# A nanobody against an Immunity protein 45 domain: reading the interface

How does a binder grip a surface that mixes greasy side chains, charged lysines and stretches of backbone? Burying nonpolar groups is favorable, but polar groups stripped of water generally need new partners. This is the problem posed by our site on an Immunity protein 45 domain-containing protein from Gammaproteobacteria.

The target sequence, possibly one domain of the protein: MAKWQKLIEFKQDTIRLGAVLRLPAQYPYESVVEFMVFEPNDSCYGLGLMVRSGYKAGLTLVILPLESQPTNQRGLSTQWLITNWQKWVYPNCPVKQVWINEWPKKPKLPK

The starting nanobody: QVQLQESGGGLVQAGGSLRLSCTVSGRTDRLIALGWFRQAAGKGREFVAAMSWQDGSTYHTDSVKGRFTISKDSAKNTMYLQMNSLKPEDTAVYYCAHIRTASFNYSEELATNWGQGTQVTVSS

This is the structural model for those sequences.
Amino acid sequence: MAKWQKLIEFKQDTIRLGAVLRLPAQYPYESVVEFMVFEPNDSCYGLGLMVRSGYKAGLTLVILPLESQPTNQRGLSTQWLITNWQKWVYPNCPVKQVWINEWPKKPKLPK
Amino acid sequence: QVQLQESGGGLVQAGGSLRLSCTVSGRTDRLIALGWFRQAAGKGREFVAAMSWQDGSTYHTDSVKGRFTISKDSAKNTMYLQMNSLKPEDTAVYYCAHIRTASFNYSEELATNWGQGTQVTVSS
């Protein structure tokens, strides 16, 4: 199982596609929600976050602005995400309560 | 390329009601959320209410909770704002906007497209 760590303690400059954020939440989500970094395929904007868990799984949470991505890199800027969490992502949860797992589990075919 | 058009504003006595409409056209297949903002004369634009277009969830600013109700008619691509128990401080130009978030922080910086606005005037 890949390791969960606090987002505010995450030391990499960028967060990759498929990374999962896990955090406490409230209605309309369950008491814990996960967001996943995804590619929205819109060159006018940066990456997006989608709901990965629960009854809202598959819905887009937000499409982030271009400034959320570093120049010449694929990924979501860690510092931008931390700094802009309250405005752009989910103000009902302080960013210090957010966990990240960039490598949630390498998929293997079931036996 | 989403276009937004408000209607339904006007002059009303305090305690009265109005229903605003926002009709959406253009690229409507990827709407995330629509919201109402308002701007009183000499003031900044403030958030009023929003609705997720994906799941129908709503959020209202505290000053309008219980008085304003946001709803939609998906077949007509139209969002409504039912404004009841109107007060003179509700006087403003009301704007609808497309917002690229379904979170509950609907600040105007997250809006990507705006209508032209409709005036609501509440007399005492």
């Amino acid at each position: 199982m890949a390791k969960w760590q606090k987002l505010i303690e995450f030391k990499q400059d960028t967060i990759r596609l498929g990374a999962v954020l896990r955090l406490p939440a409230q209605y309309p989500y369950e008491s814990v929600v996960e967001f996943m970094v995804f590619e929205p395929n819109d060159s006018c904007y940066g990456l997006g976050l989608m709901v990965r868990s629960g009854y809202k799984a598959g819905l887009t949470l937000v499409i982030l602005p271009l400034e959320s991505q570093p120049t010449n890199q694929r990924g979501l800027s860690t510092q931008w995400l931390i700094t802009n969490w309250q405005k752009w992502v989910y103000p009902n949860c302080p960013v210090k309560q957010v966990w990240i797992n960039e490598w949630p589990k390498k998929p293997k075919l079931p036996k | 390329q989403v276009q937004l058009q408000e209607s339904g504003g006007g002059l009303v006595q305090a305690g009265g009601s109005l229903r605003l409409s926002c009709t959406v056209s253009g690229r409507t297949d990827r709407l995330i959320a629509l919201g109402w903002f308002r701007q009183a004369a000499g003031k900044g634009r403030e958030f009023v209410a929003a609705m997720s277009w994906q799941d129908g969830s709503t959020y209202h600013t505290d000053s309008v909770k219980g008085r304003f109700t946001i709803s939609k008619d998906s077949a007509k691509n139209t969002m409504y704002l039912q404004m009841n128990s109107l007060k003179p401080e509700d006087t403003a130009v009301y704007y609808c906007a497309h917002i690229r978030t379904a979170s509950f922080n609907y600040s105007e910086e997250l809006a990507t497209n705006w209508g032209q606005g409709t005036q609501v005037t509440v007399s005492s």

All structures here are computed, as is every verdict on whether binding rises, falls or holds; nothing is measured. Numbering runs sequentially along each chain and follows no antibody scheme. Substitutions are always in the binder, and target residues are marked as such. Each variant is built on and compared with the current lead, initially the starting nanobody.

## R30Y

Problem: R30 in CDR1 only grazes target P40 and N41. Does R30Y tighten or loosen binding?

Solution: Neither, by prediction, so the lead stands. Tyrosine rests on target P40 and hydrogen-bonds to the backbone of N41, but these contacts apparently add little.

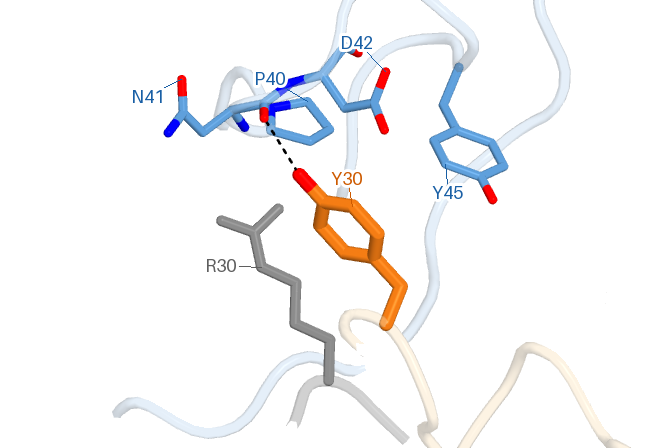
R30Y near target P40 and N41, with the old side chain gray, the new one orange and target residues blue. Dashes in these pictures mark polar contacts in a single prediction; the text goes by what most predictions agree on, which may be fewer bonds.

## D55G and S103Q

Problem: D55 in CDR2 lies against target K56 and L59, forming a salt bridge with the lysine. S103 in CDR3 hydrogen-bonds to the backbone of target V89. Do D55G and S103Q damage the interface?

Solution: Yes, predicted binding suffers, and the model cannot place the variant reliably. Losing the charge pair is a plausible cause, though the larger glutamine could also contribute.

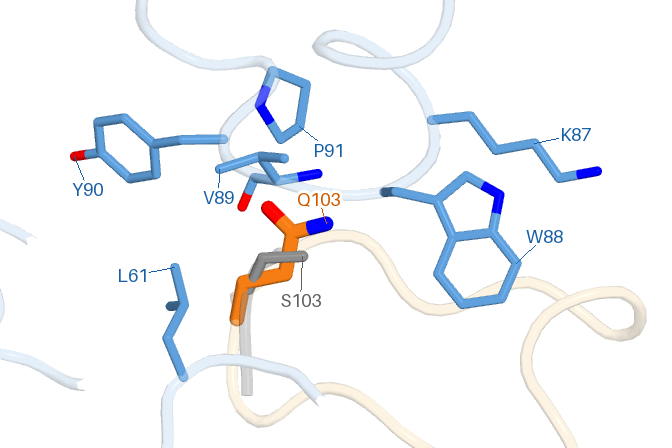
S103Q near target L61, V89 and Y90.

## D55N and T101D

Problem: D55 pairs with target K56, and T101 in CDR3 rests on target V62. Suppose we can afford only improvements. Does D55N with T101D qualify?

Solution: It does not; predicted binding drops sharply, with no trustworthy geometry. Asparagine removes a useful-looking charge while aspartate brings one to a nonpolar patch, so either could be costly.

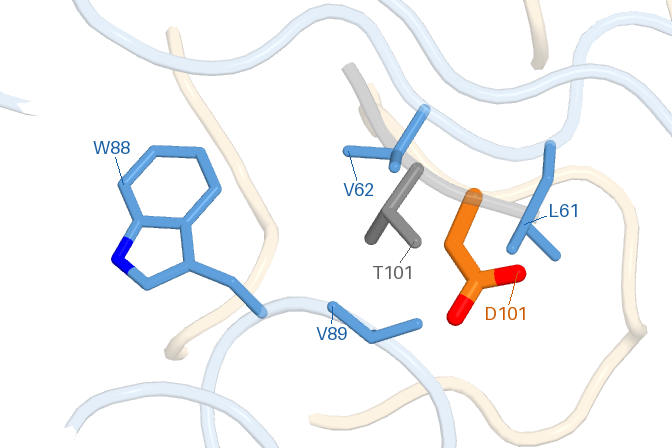
T101D near target V62 and W88.

## A102P and E109A

Problem: In CDR3, A102 hydrogen-bonds backbone to backbone with target L61, and E109 leans on target K87. True or false: A102P with E109A binds about as well as the current lead.

Solution: False; it is predicted to bind worse, and its placement is uncertain. Proline has no amide hydrogen and may disrupt backbone pairing, while alanine removes an acid beside a lysine.

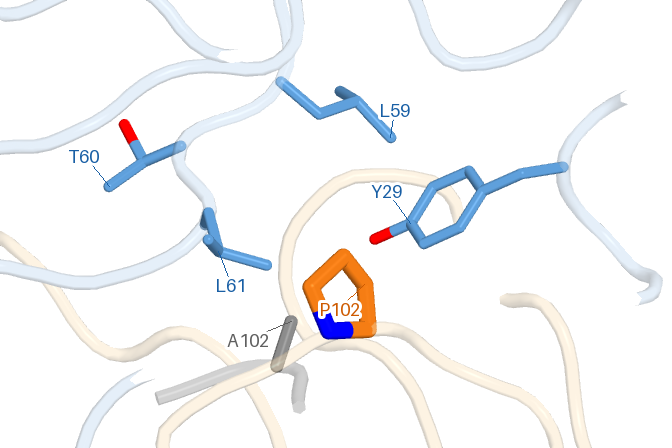
A102P near target L59, T60 and L61.

## Q54W

Problem: Q54 in CDR2 touches target L59 and T60 and hydrogen-bonds to the T60 backbone. Is binding tighter or looser with Q54W?

Solution: Looser, the prediction says, and here a single substitution is responsible. No dependable structure emerges, but a rigid indole probably cannot reproduce the fit and bonding of a slender amide.

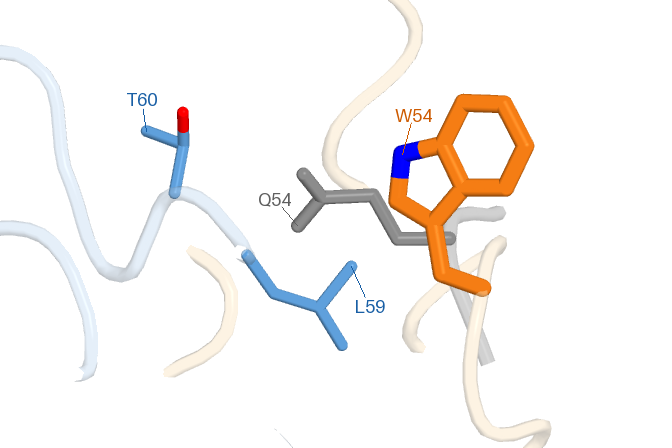
Q54W beside target L59 and T60.

## I32V and S103N

Problem: I32 in CDR1 sits against target T60 and I63, and S103 bonds to the target V89 backbone. Do I32V and S103N harm binding?

Solution: No, predicted binding holds, and the lead stays. Valine keeps target T60 but loses I63, asparagine merely brushes target L61, and binder Q54 stops packing against target T60. The serine's hydrogen bond seems dispensable.

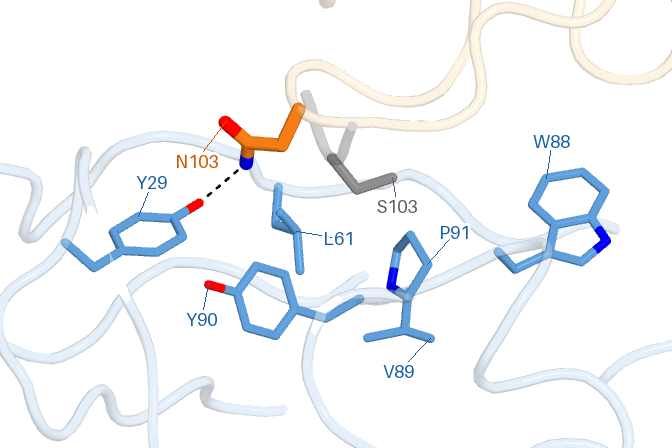
S103N near target L61 and V89.

## R100K

Problem: R100 in CDR3 lies on target Y45 and pairs its backbone with that of target I63. Does R100K count as an improvement?

Solution: No; predicted binding is flat. Lysine preserves both interactions, presumably because it too is long, flexible and positive. Binder S103 loses its bond to target V89, again without evident cost.

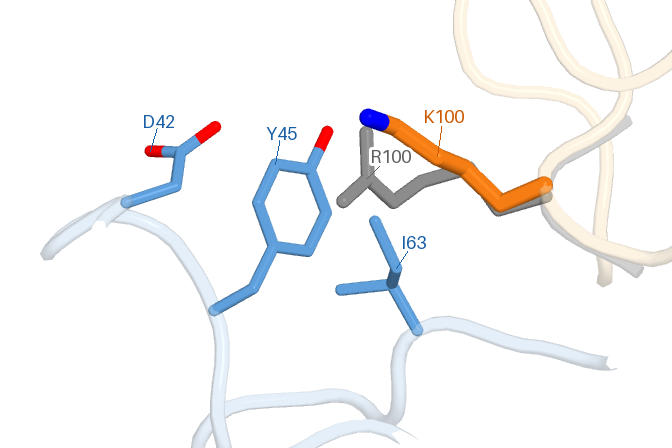
R100K near target Y45 and I63.

## S103G and N105G

Problem: S103 bonds to the backbone of target V89. N105, also in CDR3, bonds to the backbone of target K87 and touches K87 and P91. True or false: S103G with N105G leaves binding about equal.

Solution: True, as computed. G103 only skims target L61, V89 and Y90, and G105 skims P91. Neither original side chain appears essential.

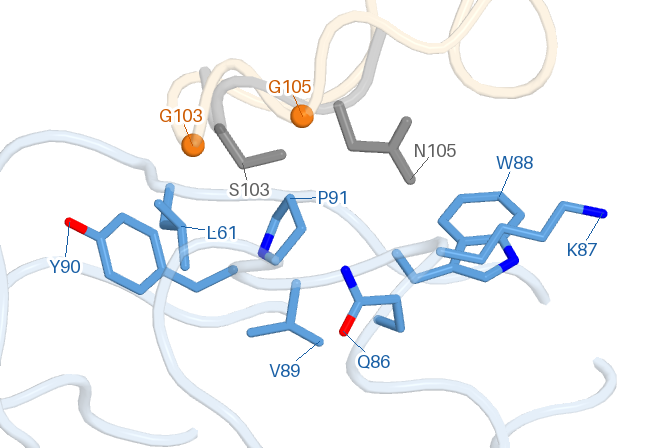
S103G and N105G near target K87, V89 and P91.

## T101I

Problem: T101 rests on target V62. Does T101I strengthen or weaken binding?

Solution: Seemingly neither, in the prediction. Isoleucine reaches target W88 as well as V62, and binder F104 gains target Y90, while S103 loses its hydrogen bond. This nonpolar patch appears to accept a larger branched residue without rewarding it.

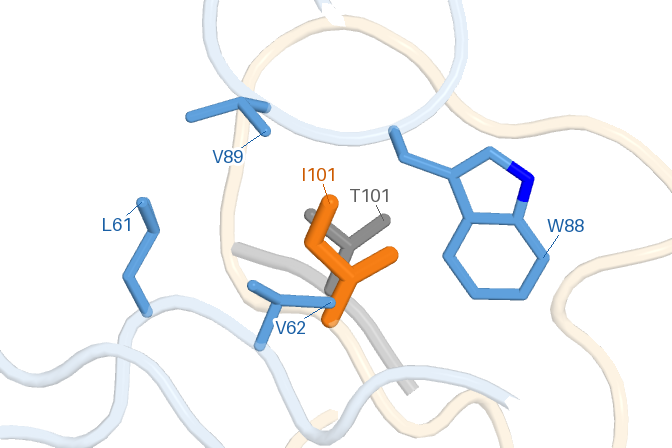
T101I beside target V62 and W88.

## A102N

Problem: A102 holds target L61 through a backbone hydrogen bond. Does A102N damage the interface?

Solution: No, predicted binding improves, and this variant becomes the current lead. Asparagine keeps that bond, packs against target L59 and adds a hydrogen bond to the target T60 backbone. Nearby, binder Q54 trades packing on target T60 for a further hydrogen bond to it, and S103 settles against target L61. A compact amide probably suits this spot by satisfying backbone groups that a methyl cannot.

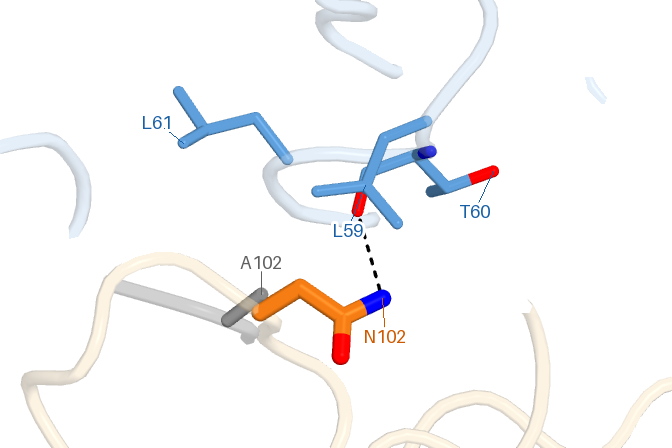
A102N beside target L59, T60 and L61.

## N102R and N105T

Problem: N102 engages target L59, T60 and L61, while N105 bonds to the target K87 backbone and touches P91. Does N102R with N105T earn a place among improvements?

Solution: It does not; predicted binding falls steeply, and no reliable pose is found. Since position 105 tolerates glycine in an earlier variant, the long, charged arginine is the likelier cause, though this pair cannot prove it.

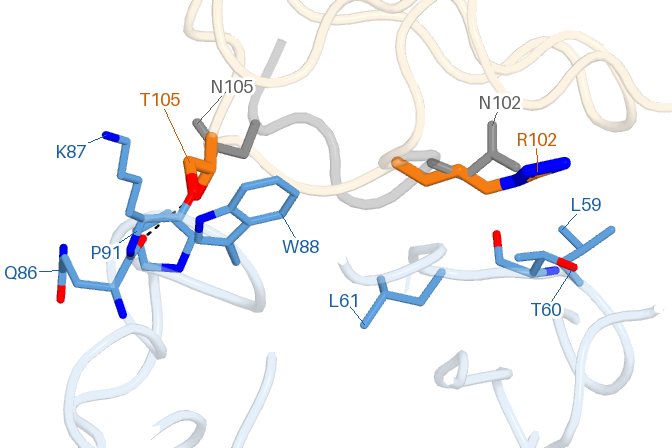
N102R and N105T near target T60, L61, K87 and P91.

## Q54H and N102I

Problem: Q54 and N102 both touch target L59 and hydrogen-bond to the target T60 backbone. True or false: Q54H with N102I matches the current lead.

Solution: False; predicted binding is far worse, and the geometry is unresolved. Isoleucine's side chain cannot hydrogen-bond and histidine has a different reach from glutamine, so the polar network around target T60 may be lost.

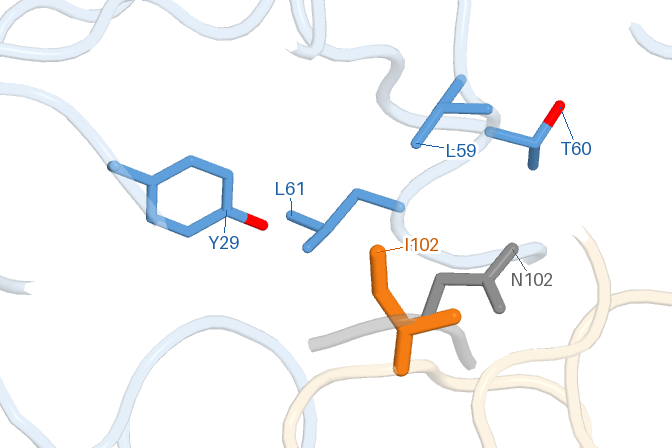
N102I near target L59, T60 and L61.

## Y59F and T112S

Problem: Binder Y59 in CDR2 has no lasting target contact, and T112 in CDR3 touches target Y45. Do Y59F and T112S tighten or loosen binding?

Solution: They tighten it greatly, by prediction, and both pass into the new lead. F59 still makes no steady contact, and S112 still touches target Y45. Binder D55 gains packing on target L59, while R100 leaves target W88 and E109 leaves target K87. These contacts do not explain the gain, and neither substitution can be credited alone.

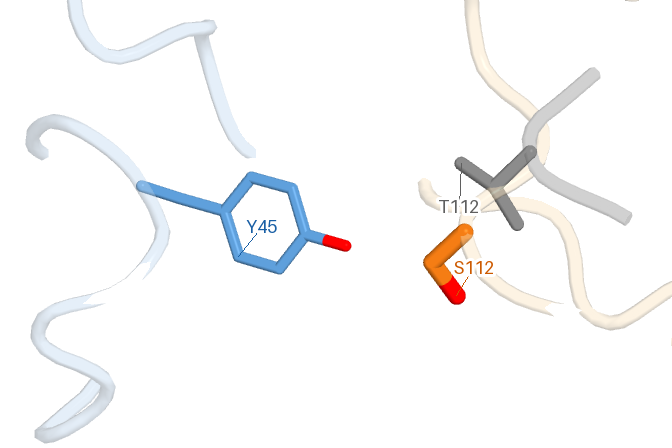
T112S beside target Y45.

## I32H and Q54L

Problem: I32 packs against target T60 and I63, and Q54 hydrogen-bonds to target T60. Do I32H and Q54L hurt binding?

Solution: Yes, badly, according to the prediction, which yields no credible pose. A polar ring replaces an aliphatic contact and an aliphatic group replaces a hydrogen-bonding one; either exchange may mismatch the surface.

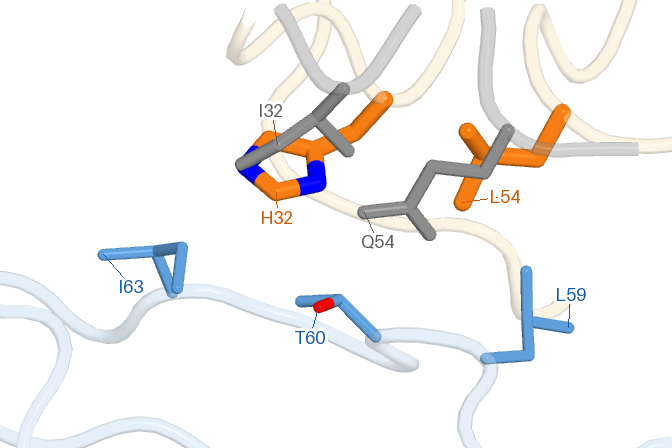
I32H and Q54L near target L59, T60 and I63.

## R30H and D55Q

Problem: In the current lead, R30 bonds to the backbone of target P40, and D55 pairs with target K56 and touches L59. Is R30H with D55Q worth keeping?

Solution: No; predicted binding declines sharply. H30 makes no stable contact, Q55 touches target K56 and L59 without a salt bridge, and binder Q54 loses a bond to target T60. Contact alone may not replace charge, although histidine could share the blame.

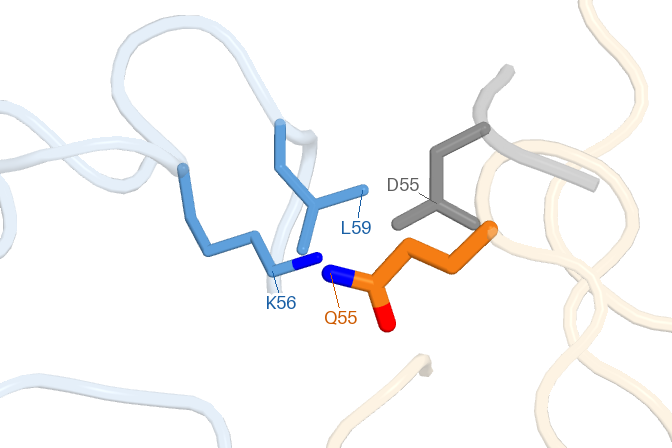
D55Q beside target K56 and L59.

## D55S and S57A

Problem: D55 forms its salt bridge with target K56, while S57 in CDR2 has no regular target partner. True or false: D55S with S57A binds about as well as the current lead.

Solution: False; predicted binding is much weaker. S55 scarcely reaches target K56, and A57 stays out of steady contact. Binder S103 regains its bond to target V89, but Q54 loses one to target T60. The missing charge is again the natural suspect.

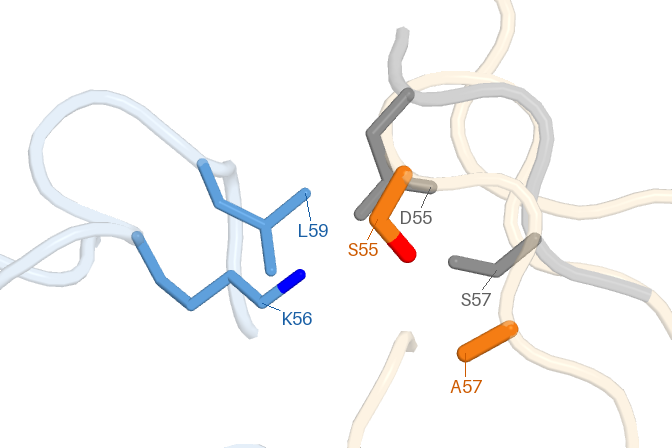
D55S and S57A near target K56 and L59.

## S57P and R100Y

Problem: S57 lacks a steady partner, whereas R100 packs against target Y45 and I63 and hydrogen-bonds to the I63 backbone. Do S57P and R100Y tighten or loosen binding?

Solution: They loosen it greatly, as modelled. P57 meets target P28. Y100 packs and hydrogen-bonds with target Y45 but keeps only the backbone pairing at I63. Binder F104 and E109 gain contacts, yet D55 loses its salt bridge and Q54 a bond to target T60. Proline may distort CDR2, or tyrosine may shift the binder; extra contacts evidently need not compensate.

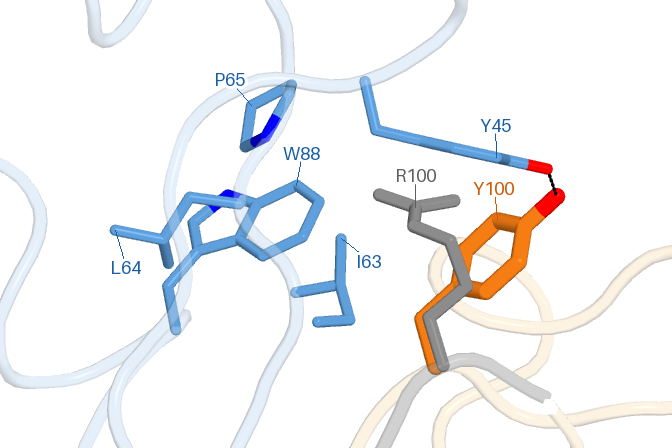
R100Y near target Y45 and I63.

## F104L and L110M

Problem: In CDR3, F104 touches target P28 and L110 touches target W88. Do F104L and L110M damage the interface?

Solution: No, predicted binding benefits, and both join the current lead. L104 lies against target P91, and M110 spans target K87 and W88. Binder S103 bonds to the target V89 backbone, while D55 loses its packing on target L59. Flexible nonpolar side chains may fit this helix and adjoining loop better, though their separate contributions are unknown.

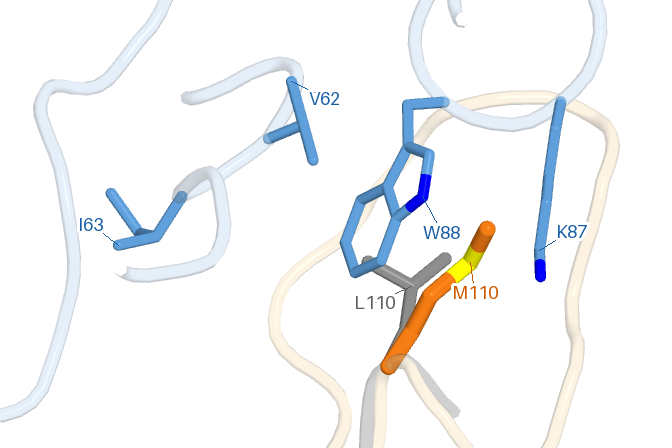
L110M near target K87 and W88.

## D55W and R100L

Problem: D55 pairs with target K56, and R100 engages target Y45 and I63. With room only for improvements, do we keep D55W with R100L?

Solution: We do not; predicted binding is far lower. W55 spreads over target Y55, K56 and L59 but offers no charge. L100 retains packing and backbone pairing but loses the additional bond to target I63. Binder Q54 and S103 also lose contacts, while E109 gains one. Nonpolar bulk seems a poor exchange for these polar interactions.

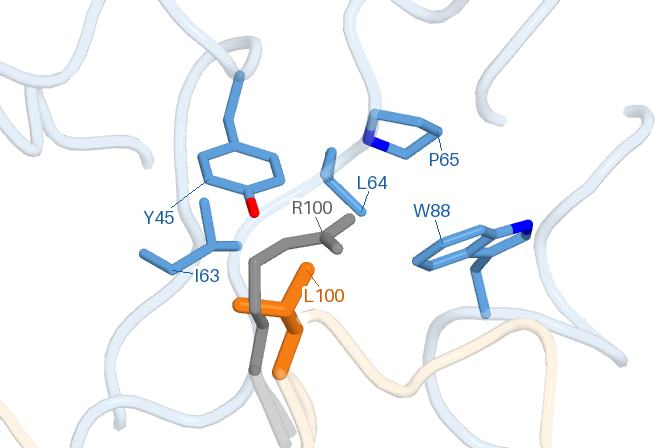
R100L near target Y45 and I63.

## What this target wants

The best design carries binder substitutions Y59F, A102N, F104L, L110M and T112S. It is predicted to bind far better than the start, with a confidently modelled interface.

Its sequence: QVQLQESGGGLVQAGGSLRLSCTVSGRTDRLIALGWFRQAAGKGREFVAAMSWQDGSTFHTDSVKGRFTISKDSAKNTMYLQMNSLKPEDTAVYYCAHIRTNSLNYSEEMASNWGQGTQVTVSS

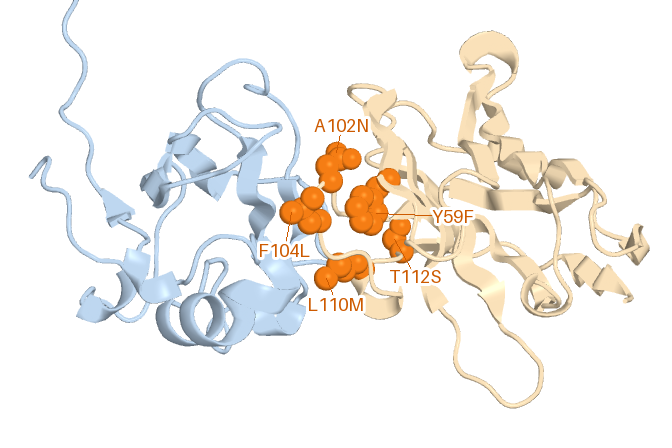
The whole final complex, with the target pale blue, the binder pale orange and side chains that differ from the start as orange spheres.

The predictions favor a CDR3 whose positions 100 to 102 hydrogen-bond along the backbone of target T60, L61 and I63. They favor a long, positive side chain at 100, threonine or isoleucine at 101, and asparagine at 102, the only gain traced to a single substitution. In CDR2, they favor Q54 for bonding to target T60 and D55 for pairing with target K56. Every variant lacking that aspartate fares worse, although each also carries another substitution.

Around this core, the models favor an aliphatic residue at binder position 32, and L104 with M110 against target P91, K87 and W88, where binder E109 also forms a salt bridge with the lysine. F59 with S112 is favored as a pair, for reasons that remain unclear. Binder positions 30, 103 and 105 tolerate some changes.

The predictions argue against tryptophan at binder position 54 and against removing the charge at 55. On the weaker evidence of paired substitutions, they also discourage histidine at 32, proline at 57, tyrosine or leucine at 100, aspartate at 101, and proline, arginine or isoleucine at 102.